# Reading a Nanobody Interface, One Replacement at a Time

## The starting design

The target is an NTP pyrophosphohydrolase of the NUDIX hydrolase family, from Pseudomonadota. The binder is a nanobody, a single antibody domain that usually meets its target through three loops, CDR1, CDR2 and CDR3. Residues are numbered sequentially along each chain shown.

Target: MDPVICTVDVVLLTLTAEGLEVALLKREHAPFKGVAALPGGYIHARTDTDARDAARRVLLDKTGIAAPYLEQLATFSGAARDPRGWSVSIAYYALVPAATIAQAERHEVRLYSVDRLPPLPFDHGDIIETAVSRLRSKSQYSSLPCHLLGEVFTLPQLQRVYEVLMGESINKVSFRRKMTEMDMLDPVDGQFDSSGAHRPAQLYRLKPAFREQLQLLERGL

Starting nanobody: DVQLVESGGGSVQAGGSLRLSCAASGKIRRIVRMGWFRQAPGKEREGVAAGLAGSDNTYYADSVKGRFTVSLDNAENTVYLQMNSLKPEDTALYYCAALIRRESPLSGGRSRMYWGQGTQVTVSS

A model of the two together, with the target as the first chain:
């Protein structure tokens, strides 16, 4: 019986001025050396505790990012996806602020718009499409958009992220009311700048319950 | 749906050459790659060569490196296999295979592998 190649791939997503972007690196080895691809690698059975641990390791090794929000996406498998043989990828997606990628300073990591991807090897195009669809469809009734911002943020900043991911404008009053109903956020003990005529915007952070695990809400935006 | 049509098979003496072609037609959103597999009687199907669409990148099985050349015409959705210095061991049914992204992302579609019917290559000693 021929062995099955078992790997992980990570769809690292961020939001920039250009929109939703994915991090890719050029492959160092055949097949398809030099082609932009997802950060990925074999599972190290001796040292990885499980597939999620492998995904966290691969993301850190390839991109310098210590796995912020990381969630399993799906399994992609079969004889056709890899010309070397029957393979499986246990795919994950990760969400980070754009500044986190910039601060990691990995020169081979490049960001590409999810709408203008280069030629991709294997089935990496399918993996990215699946991750983007997952993010867009679940953002309406979840905390996922918060992971594209820093640890603290304002409601206008968060509203902008939701609007980009959902592809539509949201009424400001309706958005604020909905954030209250979803109850995902804690106000940060207020910084109020008394030096000017204008009140500084209230800062928020995700409640602990939402930081590491997705909780879908019964009603979303 | 998607159809793959191979041509160019036949019989040839050892040391000879053949050129296979395969055109993809139908509802094609985007070809990811096209290539060739083969299956000799009593053996498992094996990958022979493949080209990545939109790129010069290729893959070859070790047994055919230096003798076979794959090329992909992206405009015509056609893959070719130039087979030189043929050996009796190359005798097999050769299948065109294409990994094609189907419908738009909104339908949740994934790329699917499509196969041709196969074309016989026979190399006599």
């Amino acid at each position: 019986m021929d062995p099955v190649i078992c790997t992980v791939d990570v769809v690292l997503l961020t939001l920039t001025a250009e929109g939703l972007e994915v991090a890719l690196l050029k492959r160092e080895h055949a097949p398809f050396k030099g082609v932009a691809a997802l950060p990925g690698g074999y599972i190290h059975a001796r040292t990885d505790t499980d597939a999620r641990d492998a995904a966290r390791r691969v993301l850190l090794d390839k991109t310098g990012i210590a796995a912020p929000y990381l969630e399993q996406l799906a399994t992609f498998s079969g004889a056709a996806r890899d010309p070397r043989g029957w393979s499986v990828s246990i795919a994950y997606y990760a969400l980070v602020p754009a500044a986190t990628i910039a601060q990691a300073e990995r020169h081979e990591v490049r960001l590409y718009s999810v709408d203008r991807l280069p030629p991709l090897p294997f089935d990496h195009g399918d993996i990215i499409e699946t991750a983007v669809s997952r993010l867009r469809s679940k953002s309406q009734y979840s905390s996922l958009p918060c992971h594209l911002l820093g640890e603290v943020f304002t409601l206008p900043q968060l509203q902008r992220v939701y609007e980009v991911l959902m592809g539509e404008s949201i009424n400001k009053v309706s958005f604020r009311r909905k954030m209250t109903e979803m109850d995902m956020l804690d106000p940060v003990d207020g910084q109020f700048d008394s030096s000017g005529a204008h009140r500084p915007a209230q800062l928020y952070r995700l409640k602990p319950a939402f930081r590491e695990q997705l909780q879908l809400l019964e009603r979303g935006l | 749906d998607v159809q793959l049509v191979e041509s160019g098979g036949g019989s040839v003496q050892a040391g000879g050459s053949l050129r296979l072609s395969c055109a993809a037609s139908g509802k094609i959103r985007r070809i990811v790659r096209m290539g060739w597999f083969r299956q000799a009687p009593g053996k498992e199907r094996e990958g022979v060569a493949a080209g990545l669409a939109g790129s010069d990148n290729t893959y070859y099985a070790d047994s055919v490196k230096g003798r076979f050349t794959v090329s992909l015409d992206n405009a015509e959705n056609t893959v070719y296999l130039q087979m030189n210095s043929l050996k009796p061991e190359d005798t097999a049914l050769y299948y065109c295979a294409a990994l094609i992204r189907r419908e738009s992302p909104l339908s949740g579609g994934r790329s699917r592998m499509y196969w041709g019917q196969g074309t016989q290559v026979t190399v006599s000693s």

Every structure and every binding outcome here is a computed estimate, and only experiments could confirm it.

The starting design has no placement on the target that the model trusts, so its contacts cannot be listed. Each variant below is compared with the working design, the best one so far.

## S55T + M113A

Problem: S55 lies in CDR2 and M113 in CDR3. With no trusted placement, what either touches is unknown. One replacement adds a methyl group to a small polar residue; the other trims a long, flexible side chain to a methyl. What does the pair do?

Solution: The variant is predicted to improve binding by a large margin and becomes the working design. It now has a credible placement, with T55 against the target's P119 and A113 just within reach of the target's A80. Threonine's extra methyl may suit the proline, but the replacements came together, so neither can be credited alone.

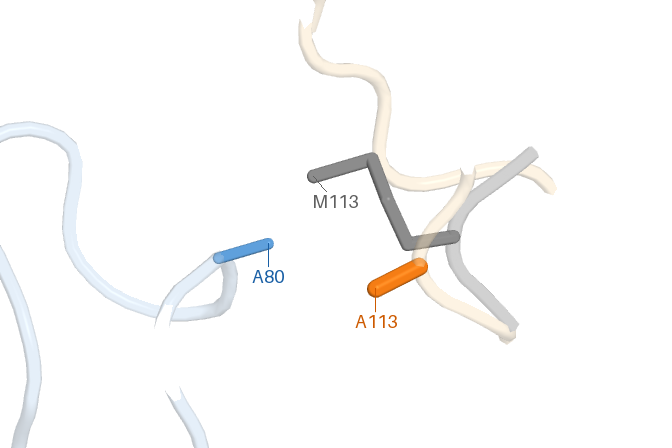
Close-up of M113A with the target's A80; the old side chain is gray, the new one orange and the target blue. The close-ups each come from a single predicted structure, whose polar contacts are dashed; the description keeps to bonds found in a majority of the models.

## T58D

Problem: T58, in CDR2, makes only slight contact with the target's F32. Aspartate is similar in size but carries a negative charge. Is that charge welcome?

Solution: No; the variant ranks far lower, and the working design stands. The nanobody settles in a different position, where the backbone of D58 hydrogen-bonds to the target's R116. A likely reason is that a charged group is a poor neighbor for a nonpolar ring such as F32.

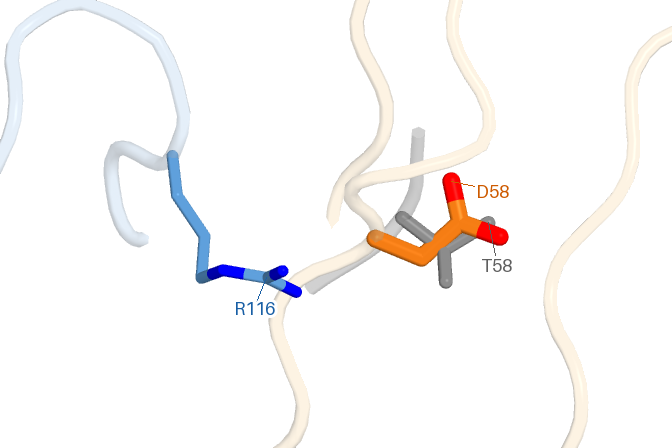
Close-up of T58D with the target's R116, the old binder laid onto the new pose.

## A113W

Problem: A113, in CDR3, lightly meets the target's A80. Tryptophan offers a far larger aromatic surface. Can the interface use it?

Solution: The calculation strongly disfavors this variant, so A113 stays. W113 has no placement reliable enough to give contacts. The sheer bulk of tryptophan is the probable trouble, although without a trusted structure this remains a guess.

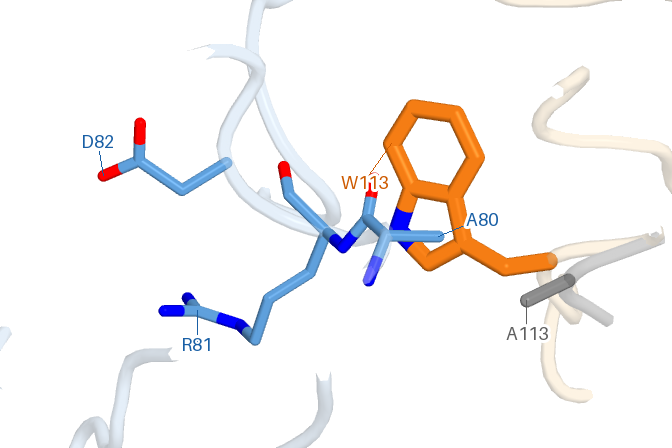
Close-up of A113W with the target's A80, R81 and D82, the variant laid onto the earlier design's pose.

## N57A

Problem: N57, in CDR2, lies against the target's F32 and V35, and its side chain hydrogen-bonds to the backbone of the target's K33. Alanine gives up that bond for a small nonpolar surface. Which matters more?

Solution: This variant is more likely to bind, by the model, and A57 is carried forward. A57 still rests on F32 but loses V35 and the hydrogen bond. Elsewhere, G47's backbone bond with the target's R84 and Y59's contact with F32 also disappear. The contact list shrinks, so it does not explain the gain; perhaps alanine avoids the cost of burying a polar group.

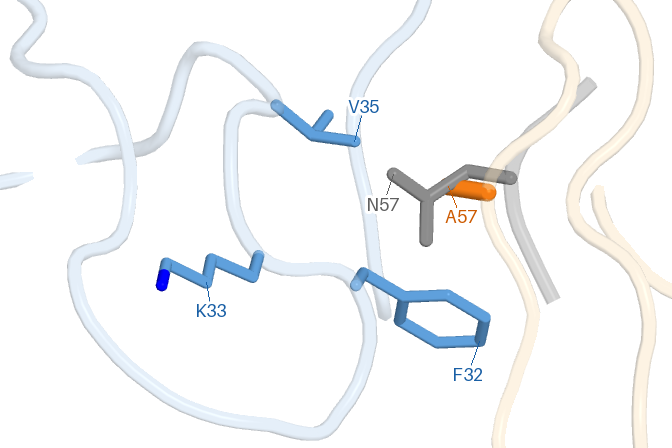
Close-up of N57A with the target's F32, K33 and V35.

## A53G

Problem: A53, in CDR2, grazes the target's P119. Glycine removes its only side-chain carbon. Does so small a loss register?

Solution: It is predicted to be deleterious, and the working design keeps A53. G53 still grazes P119, and Y59 even gains contact with the target's F32, so the contacts do not account for the result. Glycine's greater backbone freedom may loosen the loop.

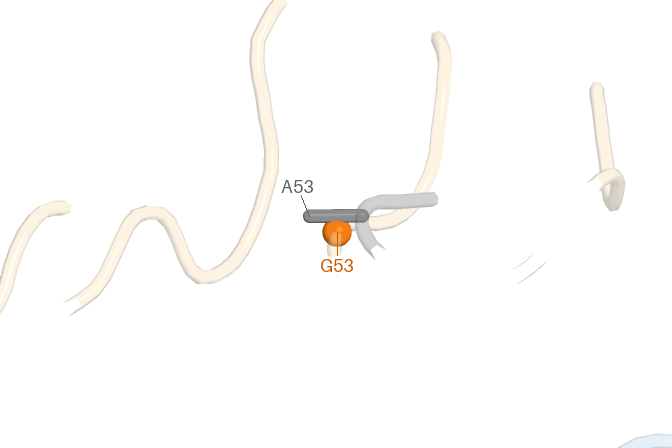
Close-up of A53G, with no target residue close enough to be drawn.

## L99F

Problem: L99, in CDR3, packs against the target's D123. Phenylalanine is also nonpolar, but larger and aromatic. Does the extra surface pay?

Solution: The replacement is predicted to be neutral and is not carried forward. F99 reaches the target's R81 and F122 as well as D123, and Y59 gains contact with F32. The added contacts bring no predicted advantage; the position seems to accept either large nonpolar side chain.

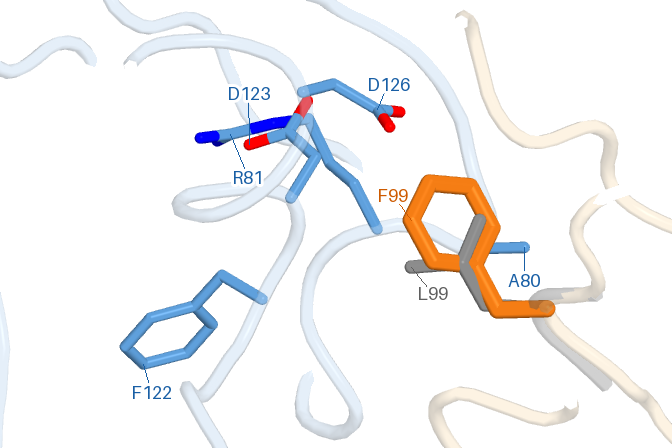
Close-up of L99F with the target's A80, R81, F122, D123 and D126.

## T58L + Y59T

Problem: These CDR2 neighbors differ in reach. T58 only skims the target's F32, while Y59 packs against the target's P31, P83 and R84. The variant makes the first greasier and the second smaller. How does the exchange balance?

Solution: Badly: the variant is predicted to impair binding severely, and both original residues stay. L58 gains nothing over T58. T59 touches P31, F32 and P83 but loses R84, while R33 shifts from P83 to R81. Losing the broad tyrosine ring is a plausible cause, though this pair cannot separate the two replacements.

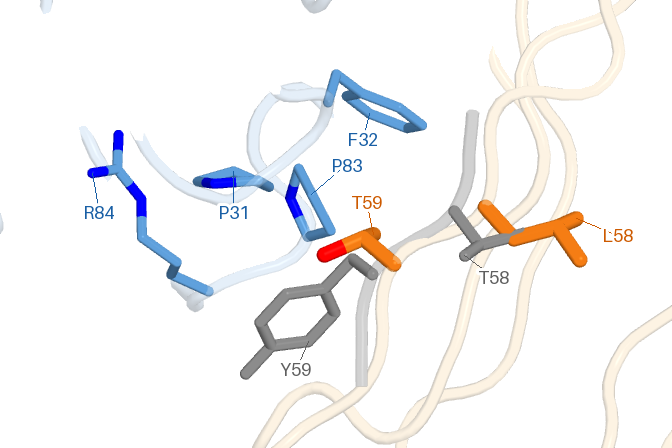
Close-up of T58L + Y59T with the target's P31, F32, P83 and R84.

## G108Y

Problem: G108, in CDR3, comes only marginally close to the target's E129. Tyrosine adds a large side chain with a hydroxyl. Does it find a partner?

Solution: The calculation sees essentially no change, and G108 remains. Y108 holds no lasting contact with the target, although R110 now packs against the target's D126. The new ring probably points at too little of the target to matter.

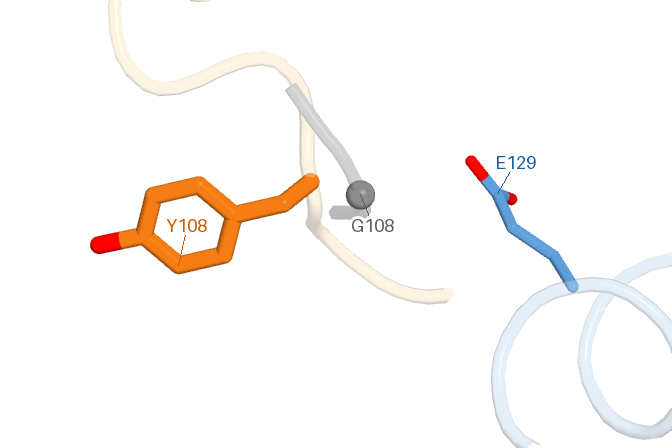
Close-up of G108Y with the target's E129.

## Y59D

Problem: Y59 is still packed against the target's P31, P83 and R84. Aspartate is smaller and negatively charged. Can it stand in for the ring?

Solution: It ranks far lower, so Y59 is retained. D59 meets P31 and F32 but not P83 or R84. Nearby, R33 and F37 lose P83 and A57 loses F32, while L99 gains R81. A short charged group likely makes a poor substitute for an aromatic ring among prolines. Here position 59 changes alone, which strengthens the case for tyrosine.

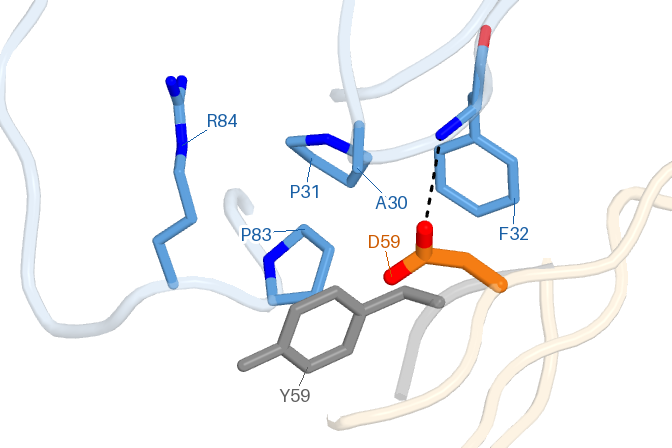
Close-up of Y59D with the target's A30, P31, F32, P83 and R84.

## L52F + S111D

Problem: L52, in CDR2, nestles among the target's F32, V35, L120 and P121. S111, in CDR3, hydrogen-bonds to the target's D126 through both backbone and side chain. One replacement brings a bulkier ring, the other a negative charge. Are they tolerated?

Solution: Together they are strongly disfavored by the calculation, and neither is kept. The model no longer offers a dependable placement for either residue. D111 would bring like charge toward D126, and F52 may be too large for leucine's place; the pair does not show which matters more.

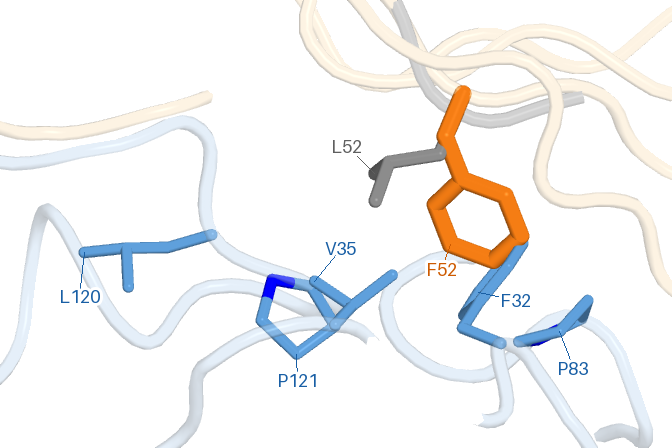
Close-up of L52F with the target's F32, V35, P83, L120 and P121, the variant laid onto the earlier design's pose.

## L52K

Problem: L52 has the same four nonpolar neighbors, F32, V35, L120 and P121. Lysine is long but positively charged. What happens when it replaces leucine alone?

Solution: The variant is much less likely to bind, by the model, and L52 stays. The nanobody moves to another position, where K52 has only fleeting contact with the target's D115 and E129. The charge is probably a poor match for the greasy surroundings leucine occupies.

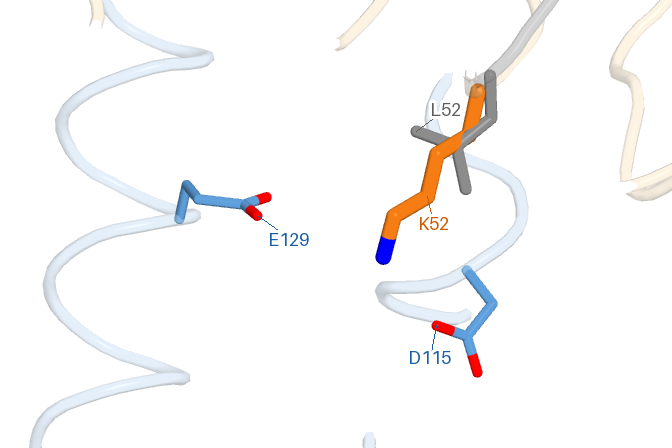
Close-up of L52K with the target's D115 and E129, the old binder laid onto the new pose.

## R33Y

Problem: R33, in CDR1, packs against the target's F32 and P83, and its side chain hydrogen-bonds to the backbone of A80 and R81. Tyrosine exchanges the charge for an aromatic ring with a hydroxyl. Is that a fair trade?

Solution: It is predicted to be beneficial, and Y33 joins the working design. Y33 keeps the bond to A80's backbone and packs against A80 and P83. G47 regains its backbone bond with R84, A50 meets P83, and T58 forms a backbone bond with F32. An uncharged ring probably suits this largely nonpolar patch while still bonding to the backbone.

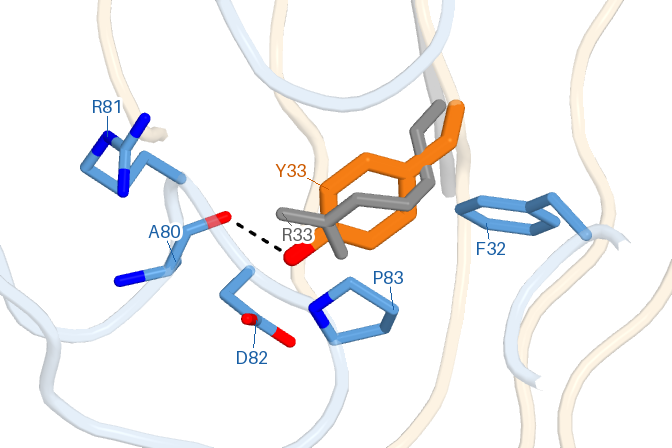
Close-up of R33Y with the target's F32, A80, R81, D82 and P83.

## R30S + Y33W

Problem: R30, in CDR1, has no lasting contact with the target. Y33 bonds to A80's backbone and packs against A80 and P83. The variant shortens the first and enlarges the second. Does a bigger ring help?

Solution: The variant ranks level with the working design, which stays unchanged. S30 is as idle as R30. W33 spreads over F32, A80, R81 and P83 and bonds to R81's backbone, but G47 loses its bond with R84. A large aromatic residue seems acceptable here, with the caution that two replacements were made.

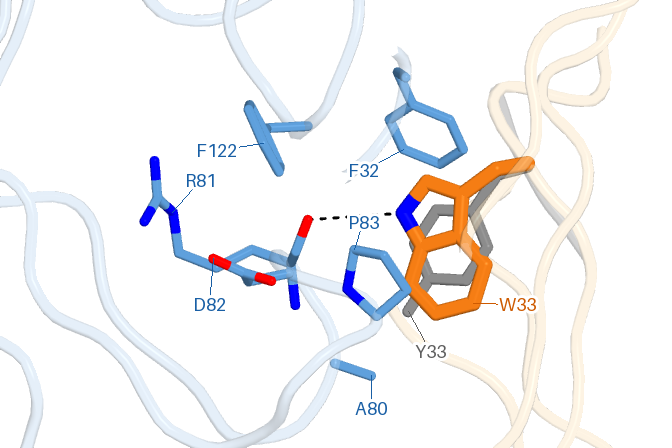
Close-up of Y33W with the target's F32, A80, R81, D82, P83 and F122.

## L99I

Problem: In the working design, L99 now packs against the target's R81, F122 and D123. Isoleucine has the same number of carbons, branched closer to the backbone. Does shape alone matter?

Solution: Apparently so: the variant is predicted to impair binding, and L99 remains. I99 touches A80 and R81 but not F122 or D123, and G47's bond with R84 is lost. Isoleucine's different branching probably reaches this surface less well.

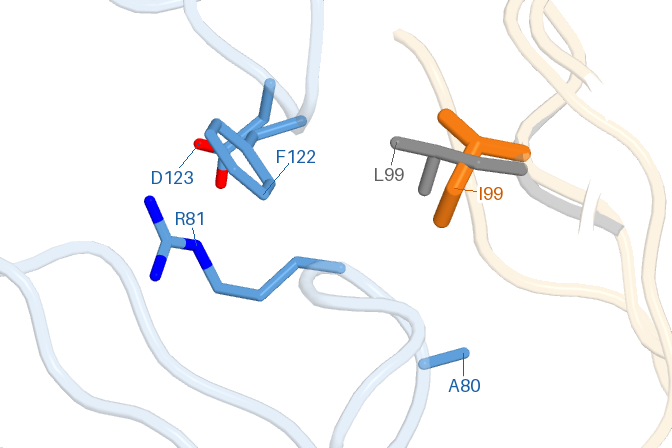
Close-up of L99I with the target's A80, R81, F122 and D123.

## L52V + R110N

Problem: L52 still packs against F32, V35, L120 and P121, while R110, in CDR3, lies against the target's D126. Valine is shorter than leucine, and asparagine lacks arginine's charge. What do these reductions cost?

Solution: A great deal, by the model: the variant ranks far lower and is set aside. V52 keeps F32 and P121 but loses V35 and L120, and N110 hardly meets D126. Several neighbors also shift, with G47 losing its bond to R84. Valine's shorter reach and the missing positive charge are both plausible causes, and they cannot be separated.

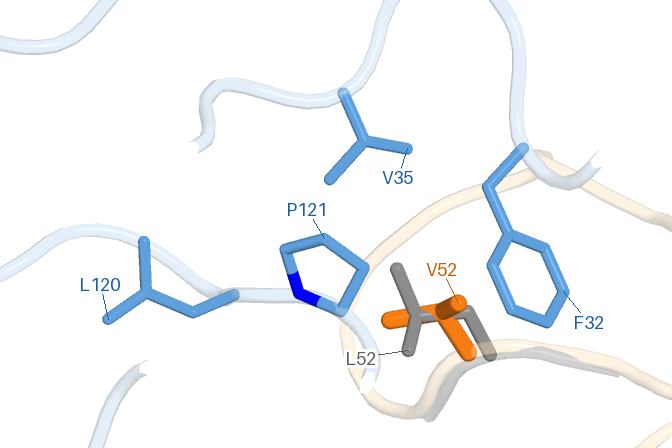
Close-up of L52V with the target's F32, V35, L120 and P121.

## G54T

Problem: G54, in CDR2, makes faint contact with the target's P119. Threonine adds a branched side chain with a hydroxyl. Does it build on that contact?

Solution: The replacement is predicted to be neutral, so G54 stays. T54 meets P119 no more firmly. A50 gains F32 and R101 gains G125, including a bond to its backbone, but L99 loses D123. These mixed shifts may offset one another.

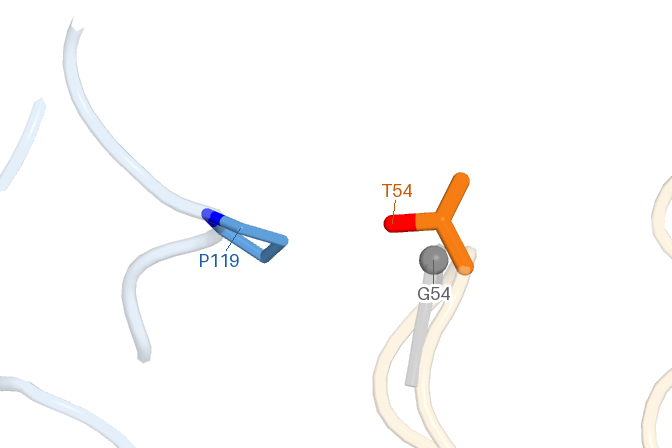
Close-up of G54T with the target's P119.

## The final design

The best design carries S55T, M113A, N57A and R33Y, and is predicted to bind far better than the start.

Final nanobody: DVQLVESGGGSVQAGGSLRLSCAASGKIRRIVYMGWFRQAPGKEREGVAAGLAGTDATYYADSVKGRFTVSLDNAENTVYLQMNSLKPEDTALYYCAALIRRESPLSGGRSRAYWGQGTQVTVSS

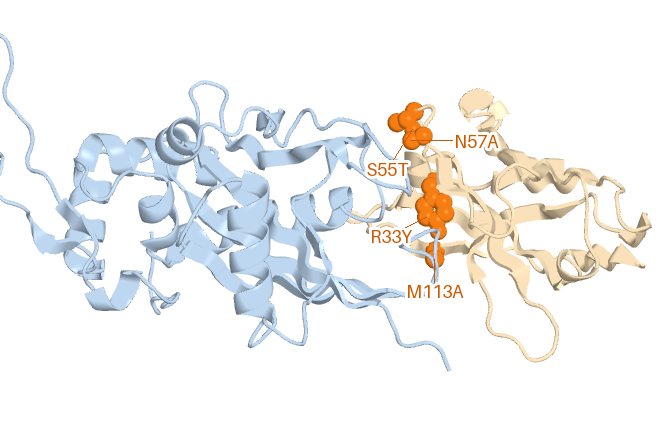
The whole final complex, with the target pale blue, the binder pale orange and the side chains that differ from the start as orange spheres.

## What this target wants from a binder

The predictions favor a nonpolar core flanked by polar contacts. At position 52, leucine fits the target's F32, V35, L120 and P121; lysine alone fails badly, and the phenylalanine and valine variants also fail, though each carried a second replacement. Position 59 favors tyrosine against P31, P83 and R84. Position 33 favors an aromatic residue over arginine, and position 99 favors leucine or phenylalanine over isoleucine.

Small residues suit other places: alanine beats asparagine at 57, glycine at 53 and tryptophan at 113. Threonine at 55 belongs to the successful first pair, so its own share is unknown. Positions 54 and 108 gain nothing from larger side chains.

Toward the target's acidic D126 and E129, positive charge makes sense: R101 forms modelled salt bridges with both, and R110 packs against D126. S111 adds hydrogen bonds to D126. None of these three was tested alone.

Avoid charge at 52, aspartate at 58 or 59, and great bulk at 113. Be wary of acids facing D126. The final model also leaves the binder's E44 near the target's D2, a pairing of like charges that remains untested.